# Mutating a minibinder against a Chloroflexota protein

The target is the pyridoxamine 5'-phosphate oxidase N-terminal domain-containing protein of a Chloroflexota bacterium.

Target sequence, possibly a single domain: MRRRRPRSPRCAARPGCPPPWTRHANRDVRTNLTVDDLGNLLSLPLVGTLATYRKNGEVLLSPVWFEWADGGFNIVVGRNDVKAQHLHRDARASVAVYENEMPLRGLEMRGTARMFSEGLHELRQRIYHHYMGEGPKTPDEAEIGVRIEGTIRAWDFAD

Starting minibinder, 65 residues: MIKVKVHLLADDGQGWARALIIATDDDGREYATTAVLPTDVVAEGSLTEDQLRRLVPAFYRRIMA

Computed backbone of the complex, before any changes:
């Protein structure tokens, strides 16, 4: 008797089956991880999401490039960007970084920002080499540095 | 060798832009995707193959498959 080849699991393809991503609900999500538990996540050239606050309290979300160093984020933003204006007025800032492939590692920092220009040339060189493989083509005066430190939450979907 | 052109689609006014990326391989095949990139990167109009691999790795893997 010939055995039929095993077919792929059909849970996600059948009516009534939960979507594949529900199999990773709270039981498969690990929380309270440390930065070390995330392996190389923060060394990947990922786009981070920065949250800043408008005067009326509403949140602005912005894409950012970043460097993780010394327990915090170093970020460069346009000197005249709306997010820079927000941070000059209100130093509260959150950053999220996550991947879209298994194990779906992620990190959120909820903290405060310090705006700076000292060392900005070197930071811009490090960030652009990391993301582009070469330095920026714009002058340093186009941007300002942001240092964010705060409380970390980290997770993944490991079994 | 992959040649990569980058075209501005929309500027968010916040230092980032939505861009059309067109890659052409040595056989003349064209591949396209969109991405969100810093405005100064889009303004350069092109990327090297290494930059494409860094910034849009899923697209790069699709081209190289």
């Amino acid at each position: 008797m010939r055995r039929r080849r095993p077919r792929s699991p059909r849970c996600a393809a059948r009516p009534g089956c939960p979507p594949p991503w529900t199999r990773h609900a709270n039981r498969d999500v690990r929380t309270n991880l440390t930065v070390d538990d995330l392996g190389n996540l923060l060394s990947l050239p990922l786009v981070g999401t920065l949250a800043t606050y408008r005067k009326n309290g509403e949140v602005l979300l912005s894409p950012v490039w970043f460097e993780w160093a010394d327990g915090g984020f170093n970020i460069v933003v346009g000197r005249n960007d709306v997010k820079a204006q927000h941070l000059h007025r209100d130093a509260r800032a959150s950053v999220a970084v996550y991947e879209n492939e298994m194990p779906l590692r992620g990190l959120e920092m909820r903290g405060t920002a310090r705006m700076f220009s000292e060392g900005l040339h070197e930071l811009r060189q490090r960030i652009y080499h990391h993301y582009m493989g070469e330095g920026p083509k714009t002058p340093d005066e186009a941007e300002i540095g942001v240092r964010i430190e705060g409380t970390i939450r980290a997770w993944d979907f490991a079994d | 060798m992959i040649k990569v052109k980058v075209h501005l689609l929309a500027d968010d006014g916040q230092g980032w832009a939505r861009a059309l990326i067109i890659a052409t391989d040595d056989d003349g095949r064209e591949y396209a995707t969109t991405a969100v990139l810093p405005t100064d990167v889009v303004a350069e109009g092109s990327l090297t193959e290494d930059q494409l691999r860094r910034l849009v790795p899923a697209f790069y893997r699709r081209i190289m498959a």

Every structure and every effect on binding described here is computed, not measured.

## W16N+E44Q

The starting design is our first template. Its W16, on strand 2, lies against the target's V47, P63, V64 and W65 and hydrogen-bonds to the P63 backbone. Its E44, on helix 1, forms a salt bridge with target K137. Would W16N+E44Q be expected to mature affinity?

No, predicted affinity erodes sharply, and the template stays. The mutant has no reliable placement on the target. Asparagine probably cannot cover the nonpolar surface that tryptophan's large ring covers, though E44Q may share the blame.

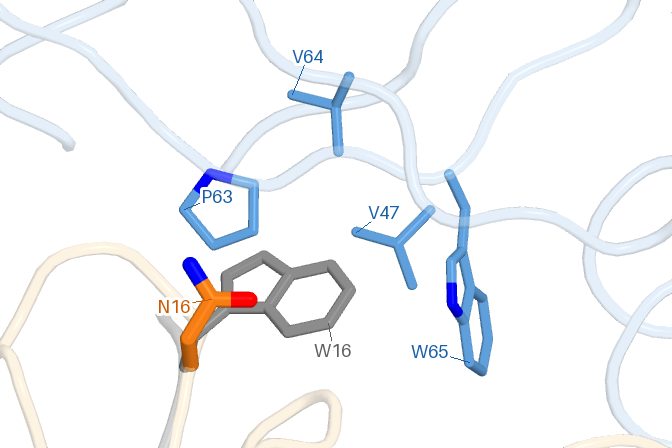
W16N laid onto the template's pose, with the old side chain gray, the new one orange, and target V47, P63, V64 and W65 blue. The close-ups each come from a single predicted structure, whose polar contacts are dashed; some don't hold up in repeat predictions, and the text doesn't count them.

## Q14W

The binder's loop residue Q14 touches target V82 and hydrogen-bonds to its backbone, while its own backbone bonds to target K83. Would you expect Q14W to improve, impair or maintain binding?

It is predicted to impair binding, so we keep glutamine. Tryptophan retains the V82 contact and the bond to K83, but the hydrogen bond to V82 disappears. This suggests that a well-placed amide is worth more here than added bulk.

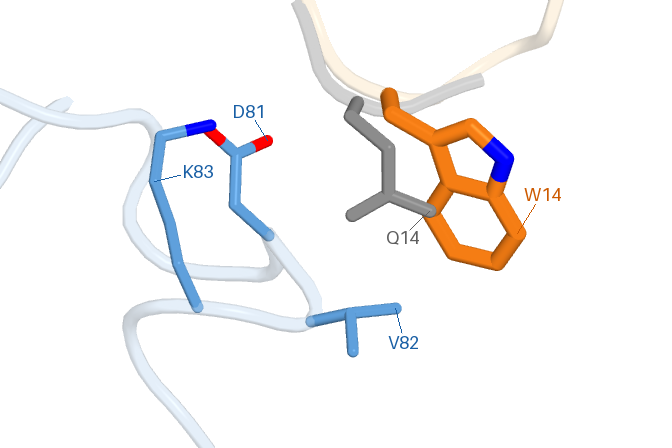
Q14W beside target D81, V82 and K83.

## V36P

V36, on the binder's strand 3, makes no lasting contact with the target. Is the V36P mutant modelled as a stronger binder than the template?

Yes, it is predicted to be stronger, and it becomes the template. P36 now rests against target V47, part of the patch that binder W16 covers. Proline often disrupts strands, but here its compact ring seems to extend the nonpolar interface, and it may also steady the backbone.

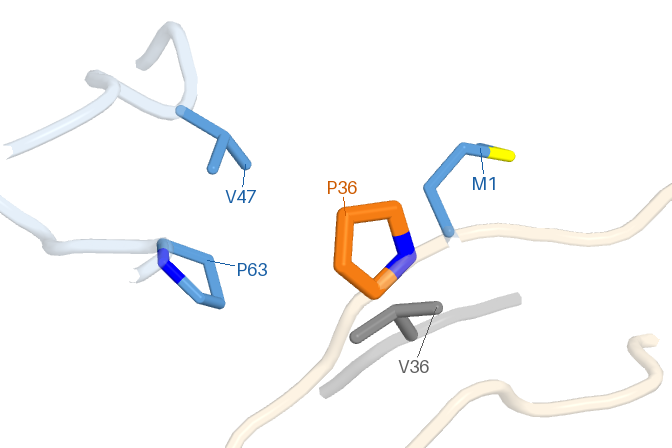
V36P with target M1, V47 and P63.

## R18V+E44V

Binder R18, on strand 2, has no regular partner on the target, whereas E44 pairs with target K137. Does R18V+E44V mature the predicted affinity?

No, modelled affinity erodes, and neither mutation is kept. Neither valine engages the target consistently. Losing an ion pair with nothing to replace it is a plausible cause, although an indirect effect of R18V cannot be excluded.

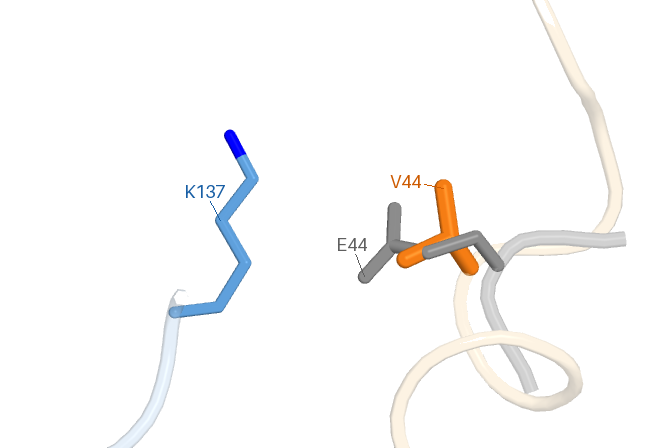
E44V with target K137.

## L8P+W16L

Binder L8, on strand 1, has no stable target contact, while W16 spans target V47, P63, V64 and W65. What is your prediction for L8P+W16L: improved, impaired or maintained binding?

Binding is expected to be severely impaired, and the template stands. No dependable complex emerges. Leucine is hydrophobic, but it is smaller than tryptophan and its side chain cannot donate a hydrogen bond. Proline could separately disturb strand 1, so there are two suspects.

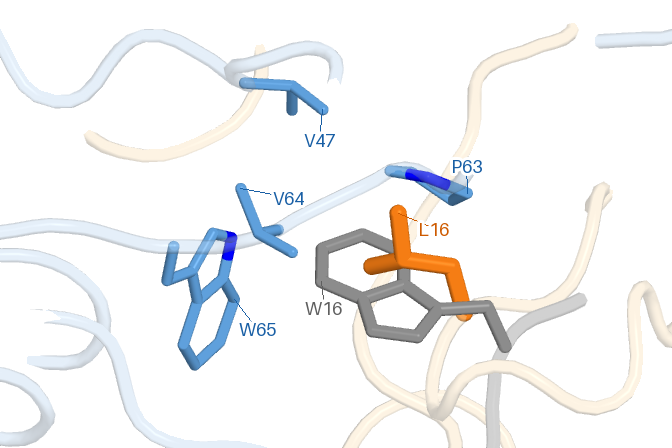
W16L superimposed on the template's pose, near target V47, P63, V64 and W65.

## W16L+R53E

The same replacement of W16, over the target patch around P63, now comes with a charge reversal at R53, a residue of binder helix 2 with no settled target contact. Is W16L+R53E expected to bind more strongly than the template?

No, it is predicted to be far weaker, and we discard it. Its position on the target is uncertain. W16L has now fared badly with different companions, which points toward the missing tryptophan without isolating it.

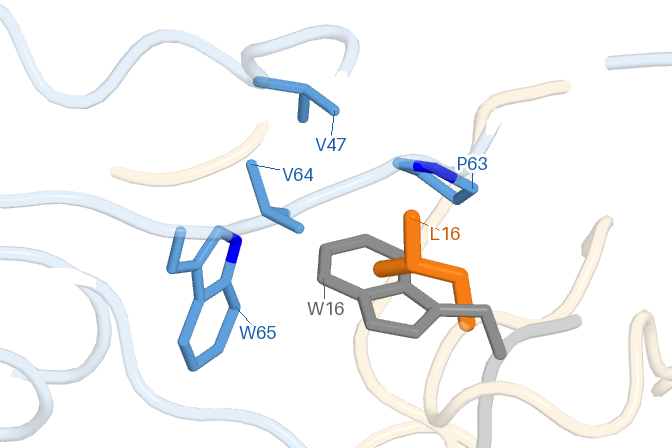
W16L set onto the template's pose beside target V47, P63, V64 and W65.

## E44K+R54K

Binder E44 pairs with target K137, and R54, on helix 2, hydrogen-bonds to the backbone of target H129 and H130. Would E44K+R54K be predicted to be an affinity-maturing change?

No, computed affinity falls steeply, so the template is unchanged. With no trustworthy bound structure, we can only infer why. Lysine keeps arginine's charge but lacks the branched guanidinium group that can bridge neighboring backbone carbonyls. E44K also removes the attraction to K137, and the two effects cannot be separated.

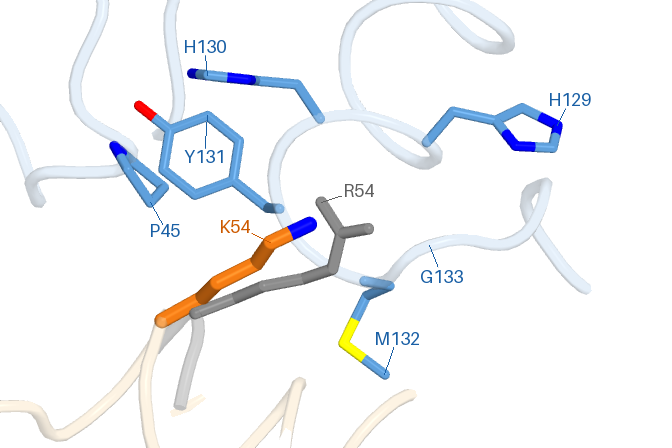
R54K with target P45 and the stretch from H129 to G133.

## W16L+L55Q

Binder W16 covers the target patch that includes W65, and L55, on helix 2, leans on target W65 and Y131. Should W16L+L55Q be expected to improve binding, impair it or leave it alone?

It is predicted to impair binding greatly, and we drop it. No convincing bound arrangement is found. Shrinking one hydrophobic side chain and making another polar probably strips away much of the packing around target W65.

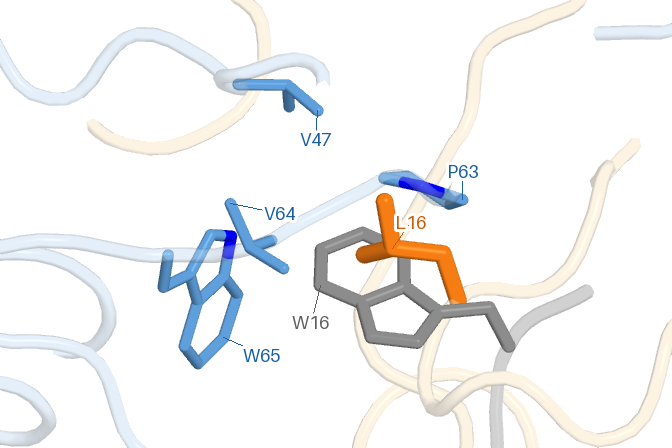
W16L overlaid on the template's pose, with target V47, P63, V64 and W65.

## D25T

D25 sits on the binder's strand 2 without a persistent target contact. Is the D25T mutant computed to be a stronger binder than the template?

No, it is predicted to be about equivalent, and D25 stays. Threonine finds no partner on the target either. Away from the interface, this particular charge appears to matter little.

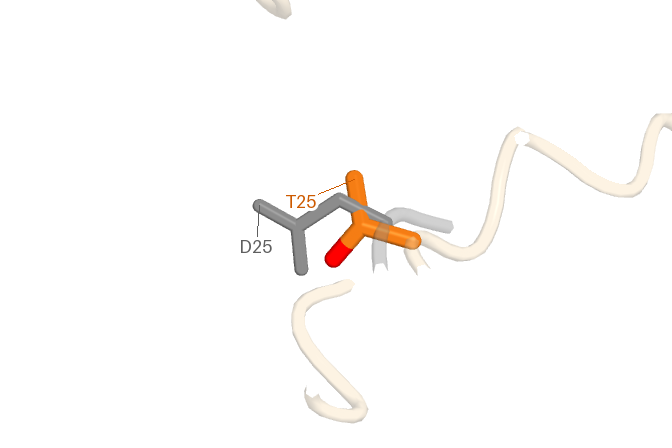
D25T, with no target residue near enough to be drawn.

## W16S+A35M

Binder W16 supplies both a broad ring and a hydrogen bond at target P63, while A35, on strand 3, has no sustained contact. Would W16S+A35M mature the modelled affinity?

No, predicted affinity erodes badly, and we keep the template. The mutant cannot be placed with any certainty. Tiny, polar serine presumably leaves the hydrophobic patch bare. Methionine does not rescue the design and might add crowding of its own.

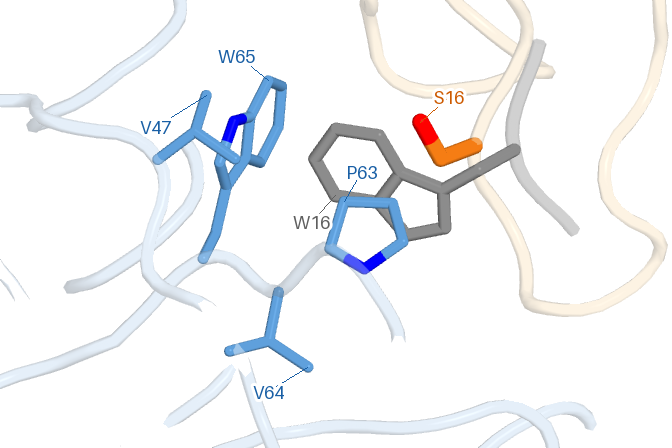
W16S laid onto the template's pose, facing target V47, P63, V64 and W65.

## D40P+R54F

Binder D40, on helix 1, touches target T138, and R54 bonds to the backbone of target H129 and H130. Do you expect D40P+R54F to improve, impair or maintain binding?

It is computed to impair binding by a wide margin and is set aside. The prediction settles on no clear complex. Phenylalanine cannot make arginine's side-chain hydrogen bonds, and proline may distort helix 1. Either could account for the loss.

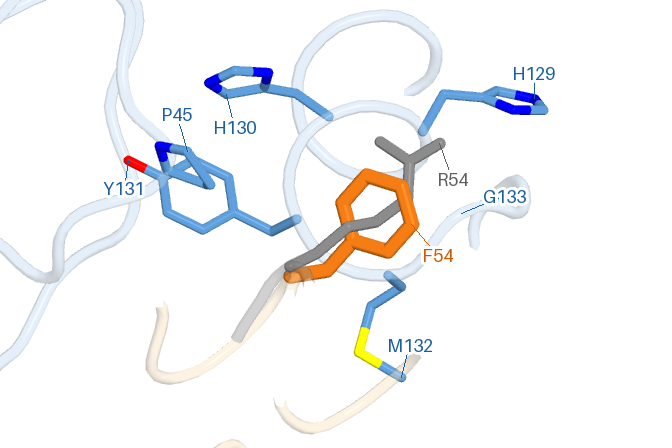
R54F with target P45 and H129 through G133.

## L55F

Binder L55 nestles against the aromatic target residues W65 and Y131. Is L55F expected to make a stronger binder than the template?

No, it is predicted to be much weaker, so leucine remains. No reliable binding geometry survives, and here a single mutation is responsible. Hydrophobicity alone is evidently not enough: a larger, rigid ring probably does not fit the space that branched leucine fills.

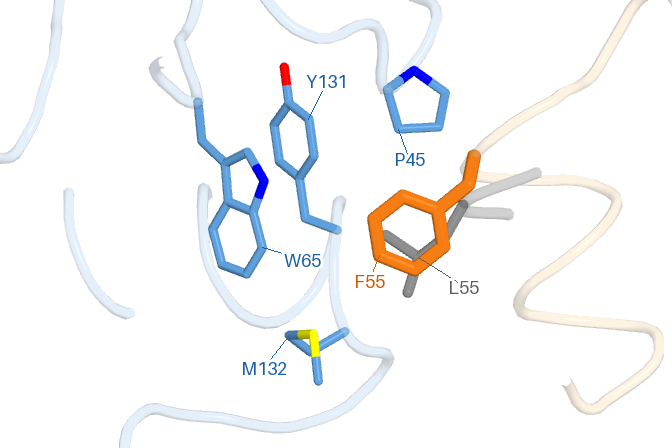
L55F among target P45, W65, Y131 and M132.

## H7Y+E44R

Binder H7, on strand 1, has no regular target contact, and E44 holds its salt bridge to target K137. Would you predict H7Y+E44R to be affinity-maturing?

Yes, predicted affinity matures, and both mutations enter the template. R44 lies along target M132 and K137 and forms a salt bridge with target E134. The new partner and packing plausibly outweigh the nearby positive charge of K137. Y7 gains no lasting contact, so arginine is the likelier contributor, although it is not tested alone.

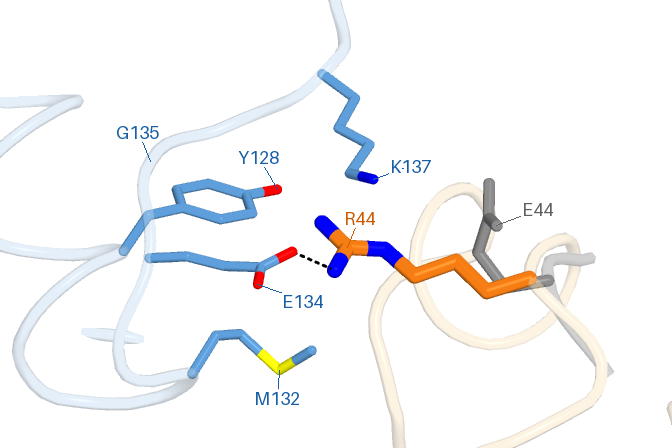
E44R with target Y128, M132, E134, G135 and K137.

## A32R+M64K

Neither A32, on the binder's strand 3, nor M64, on its helix 3, consistently touches the target. Is A32R+M64K expected to improve, impair or maintain binding?

It is predicted to improve binding, and this mutant becomes the template. Neither new side chain makes a stable target contact, so the contacts do not explain the gain.

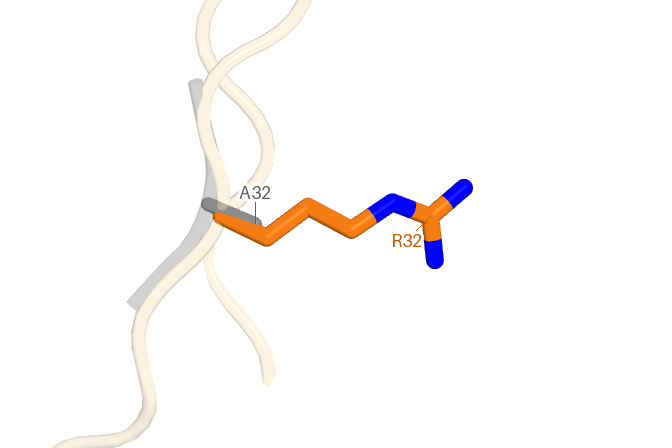
A32R, with no target residue within drawing distance.

## P38F+R44F

Binder P38, on strand 3, sits against target W65. R44 touches target M132 and K137 and pairs with E134. Is P38F+R44F predicted to be a stronger binder than the template?

No, it is modelled as far weaker and is not kept. Its bound position is unresolved. Phenylalanine at 44 cannot form a salt bridge, and at 38 it may be too bulky beside W65, but we cannot divide the loss between them.

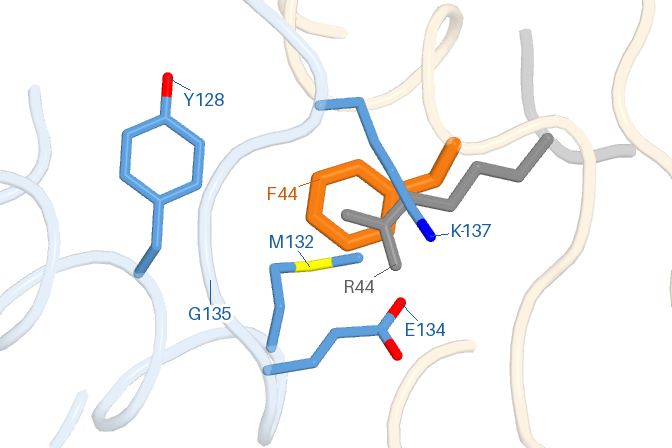
R44F near target Y128, M132, E134, G135 and K137.

## W16Y+Q51H

Binder W16 covers the patch around target P63. Q51, on helix 2, touches target M132 and hydrogen-bonds to its backbone. Would W16Y+Q51H be expected to mature affinity?

No, computed affinity erodes heavily, and the template holds. No credible complex is obtained. Tyrosine is aromatic, but it differs from tryptophan in shape and in where its hydrogen-bond donor sits, so aromaticity may not suffice. Histidine could also miss the backbone bond that glutamine makes.

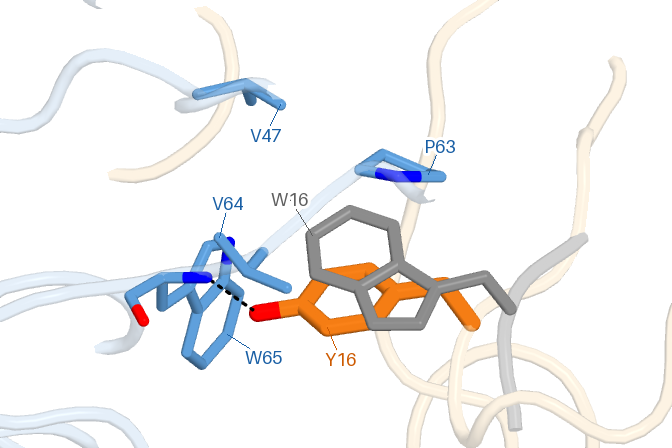
W16Y with target V47, P63, V64 and W65.

## D26E+F59I

Binder D26, in a loop, and F59, on helix 3, both lack steady partners on the target. What would you predict for D26E+F59I: better, worse or unchanged binding?

Modelled binding improves, and both mutations are carried forward. Neither new residue engages the target, but contacts shift elsewhere. Binder R54 regains a hydrogen bond to the target's H129 backbone and adds contact with Y131. Meanwhile, binder D40 loses its packing against target Y128, and binder L55 loses contact with target W65. The binder may settle a little differently, though neither mutation can be singled out.

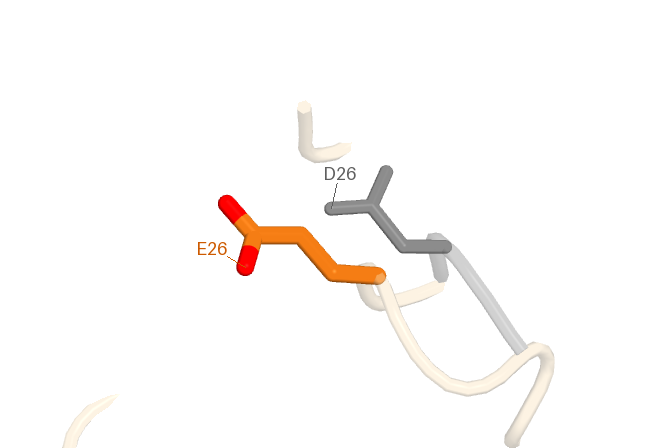
D26E, with no target residue close enough to show.

## D12G+R54Q

The binder's loop residue D12 only grazes target P63. R54 bonds to the backbone of target H129 and H130 and lies against Y131, M132 and G133. Is D12G+R54Q expected to bind more strongly than the template?

No, it is predicted to be far weaker, and the template stays. The mutant has no well-defined placement. Glutamine, shorter and neutral, probably cannot reproduce arginine's reach and bonding, and glycine may also loosen the loop.

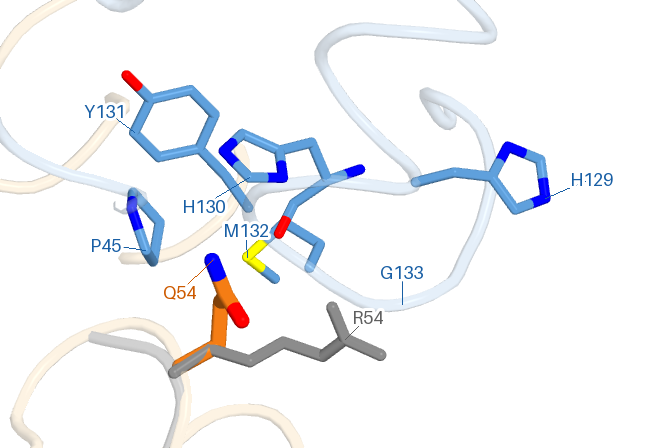
R54Q laid onto the template's pose, with target P45 and H129 through G133.

## What this target wants from a binder

The best design carries H7Y+D26E+A32R+V36P+E44R+F59I+M64K. It is predicted to bind far better than the start, and its interface is modelled with confidence.

Final sequence: MIKVKVYLLADDGQGWARALIIATDEDGREYRTTAPLPTDVVARGSLTEDQLRRLVPAIYRRIKA

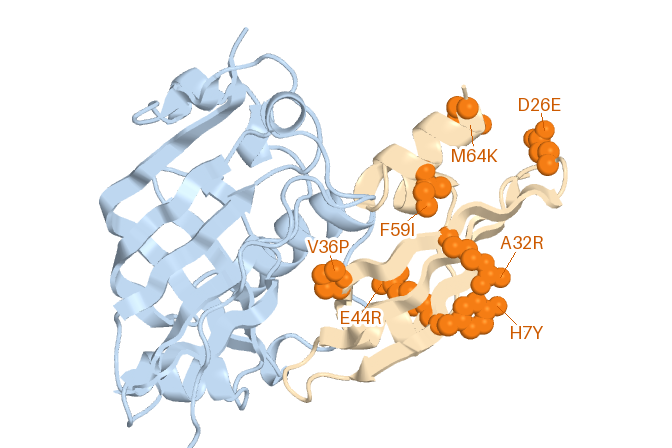
The final complex, with the target pale blue, the binder pale orange, and side chains that differ from the start as orange spheres.

The predictions favor close-fitting nonpolar cover for the target's V47, P63, V64 and W65. Binder W16 spans this patch and bonds to the P63 backbone. Every mutant lacking it fares far worse, although each also carries a second mutation. Around it, binder P36 meets target V47 and P63, P38 meets W65, and V41 meets W65 and M132. Of these, proline at 36 has a benefit shown in isolation.

Along the target's Y128 to T138, the predictions favor long side chains that combine packing with polar bonds. Binder R54 reaches the backbone at the end of the target helix, Q51 bonds to the M132 backbone, and R44 pairs with E134. Binder D40 adds a hydrogen bond to target Y128, and leucine at binder position 55 suits target Y131. Elsewhere, binder Q14 bonds to the backbone of target V82 and K83, and binder R61, never varied, pairs with target E101.

The predictions argue directly against tryptophan at binder position 14 and phenylalanine at 55. With the caution that paired mutations require, they also argue against replacing W16 or R54, even with similar residues, and against a nonpolar side chain at 44.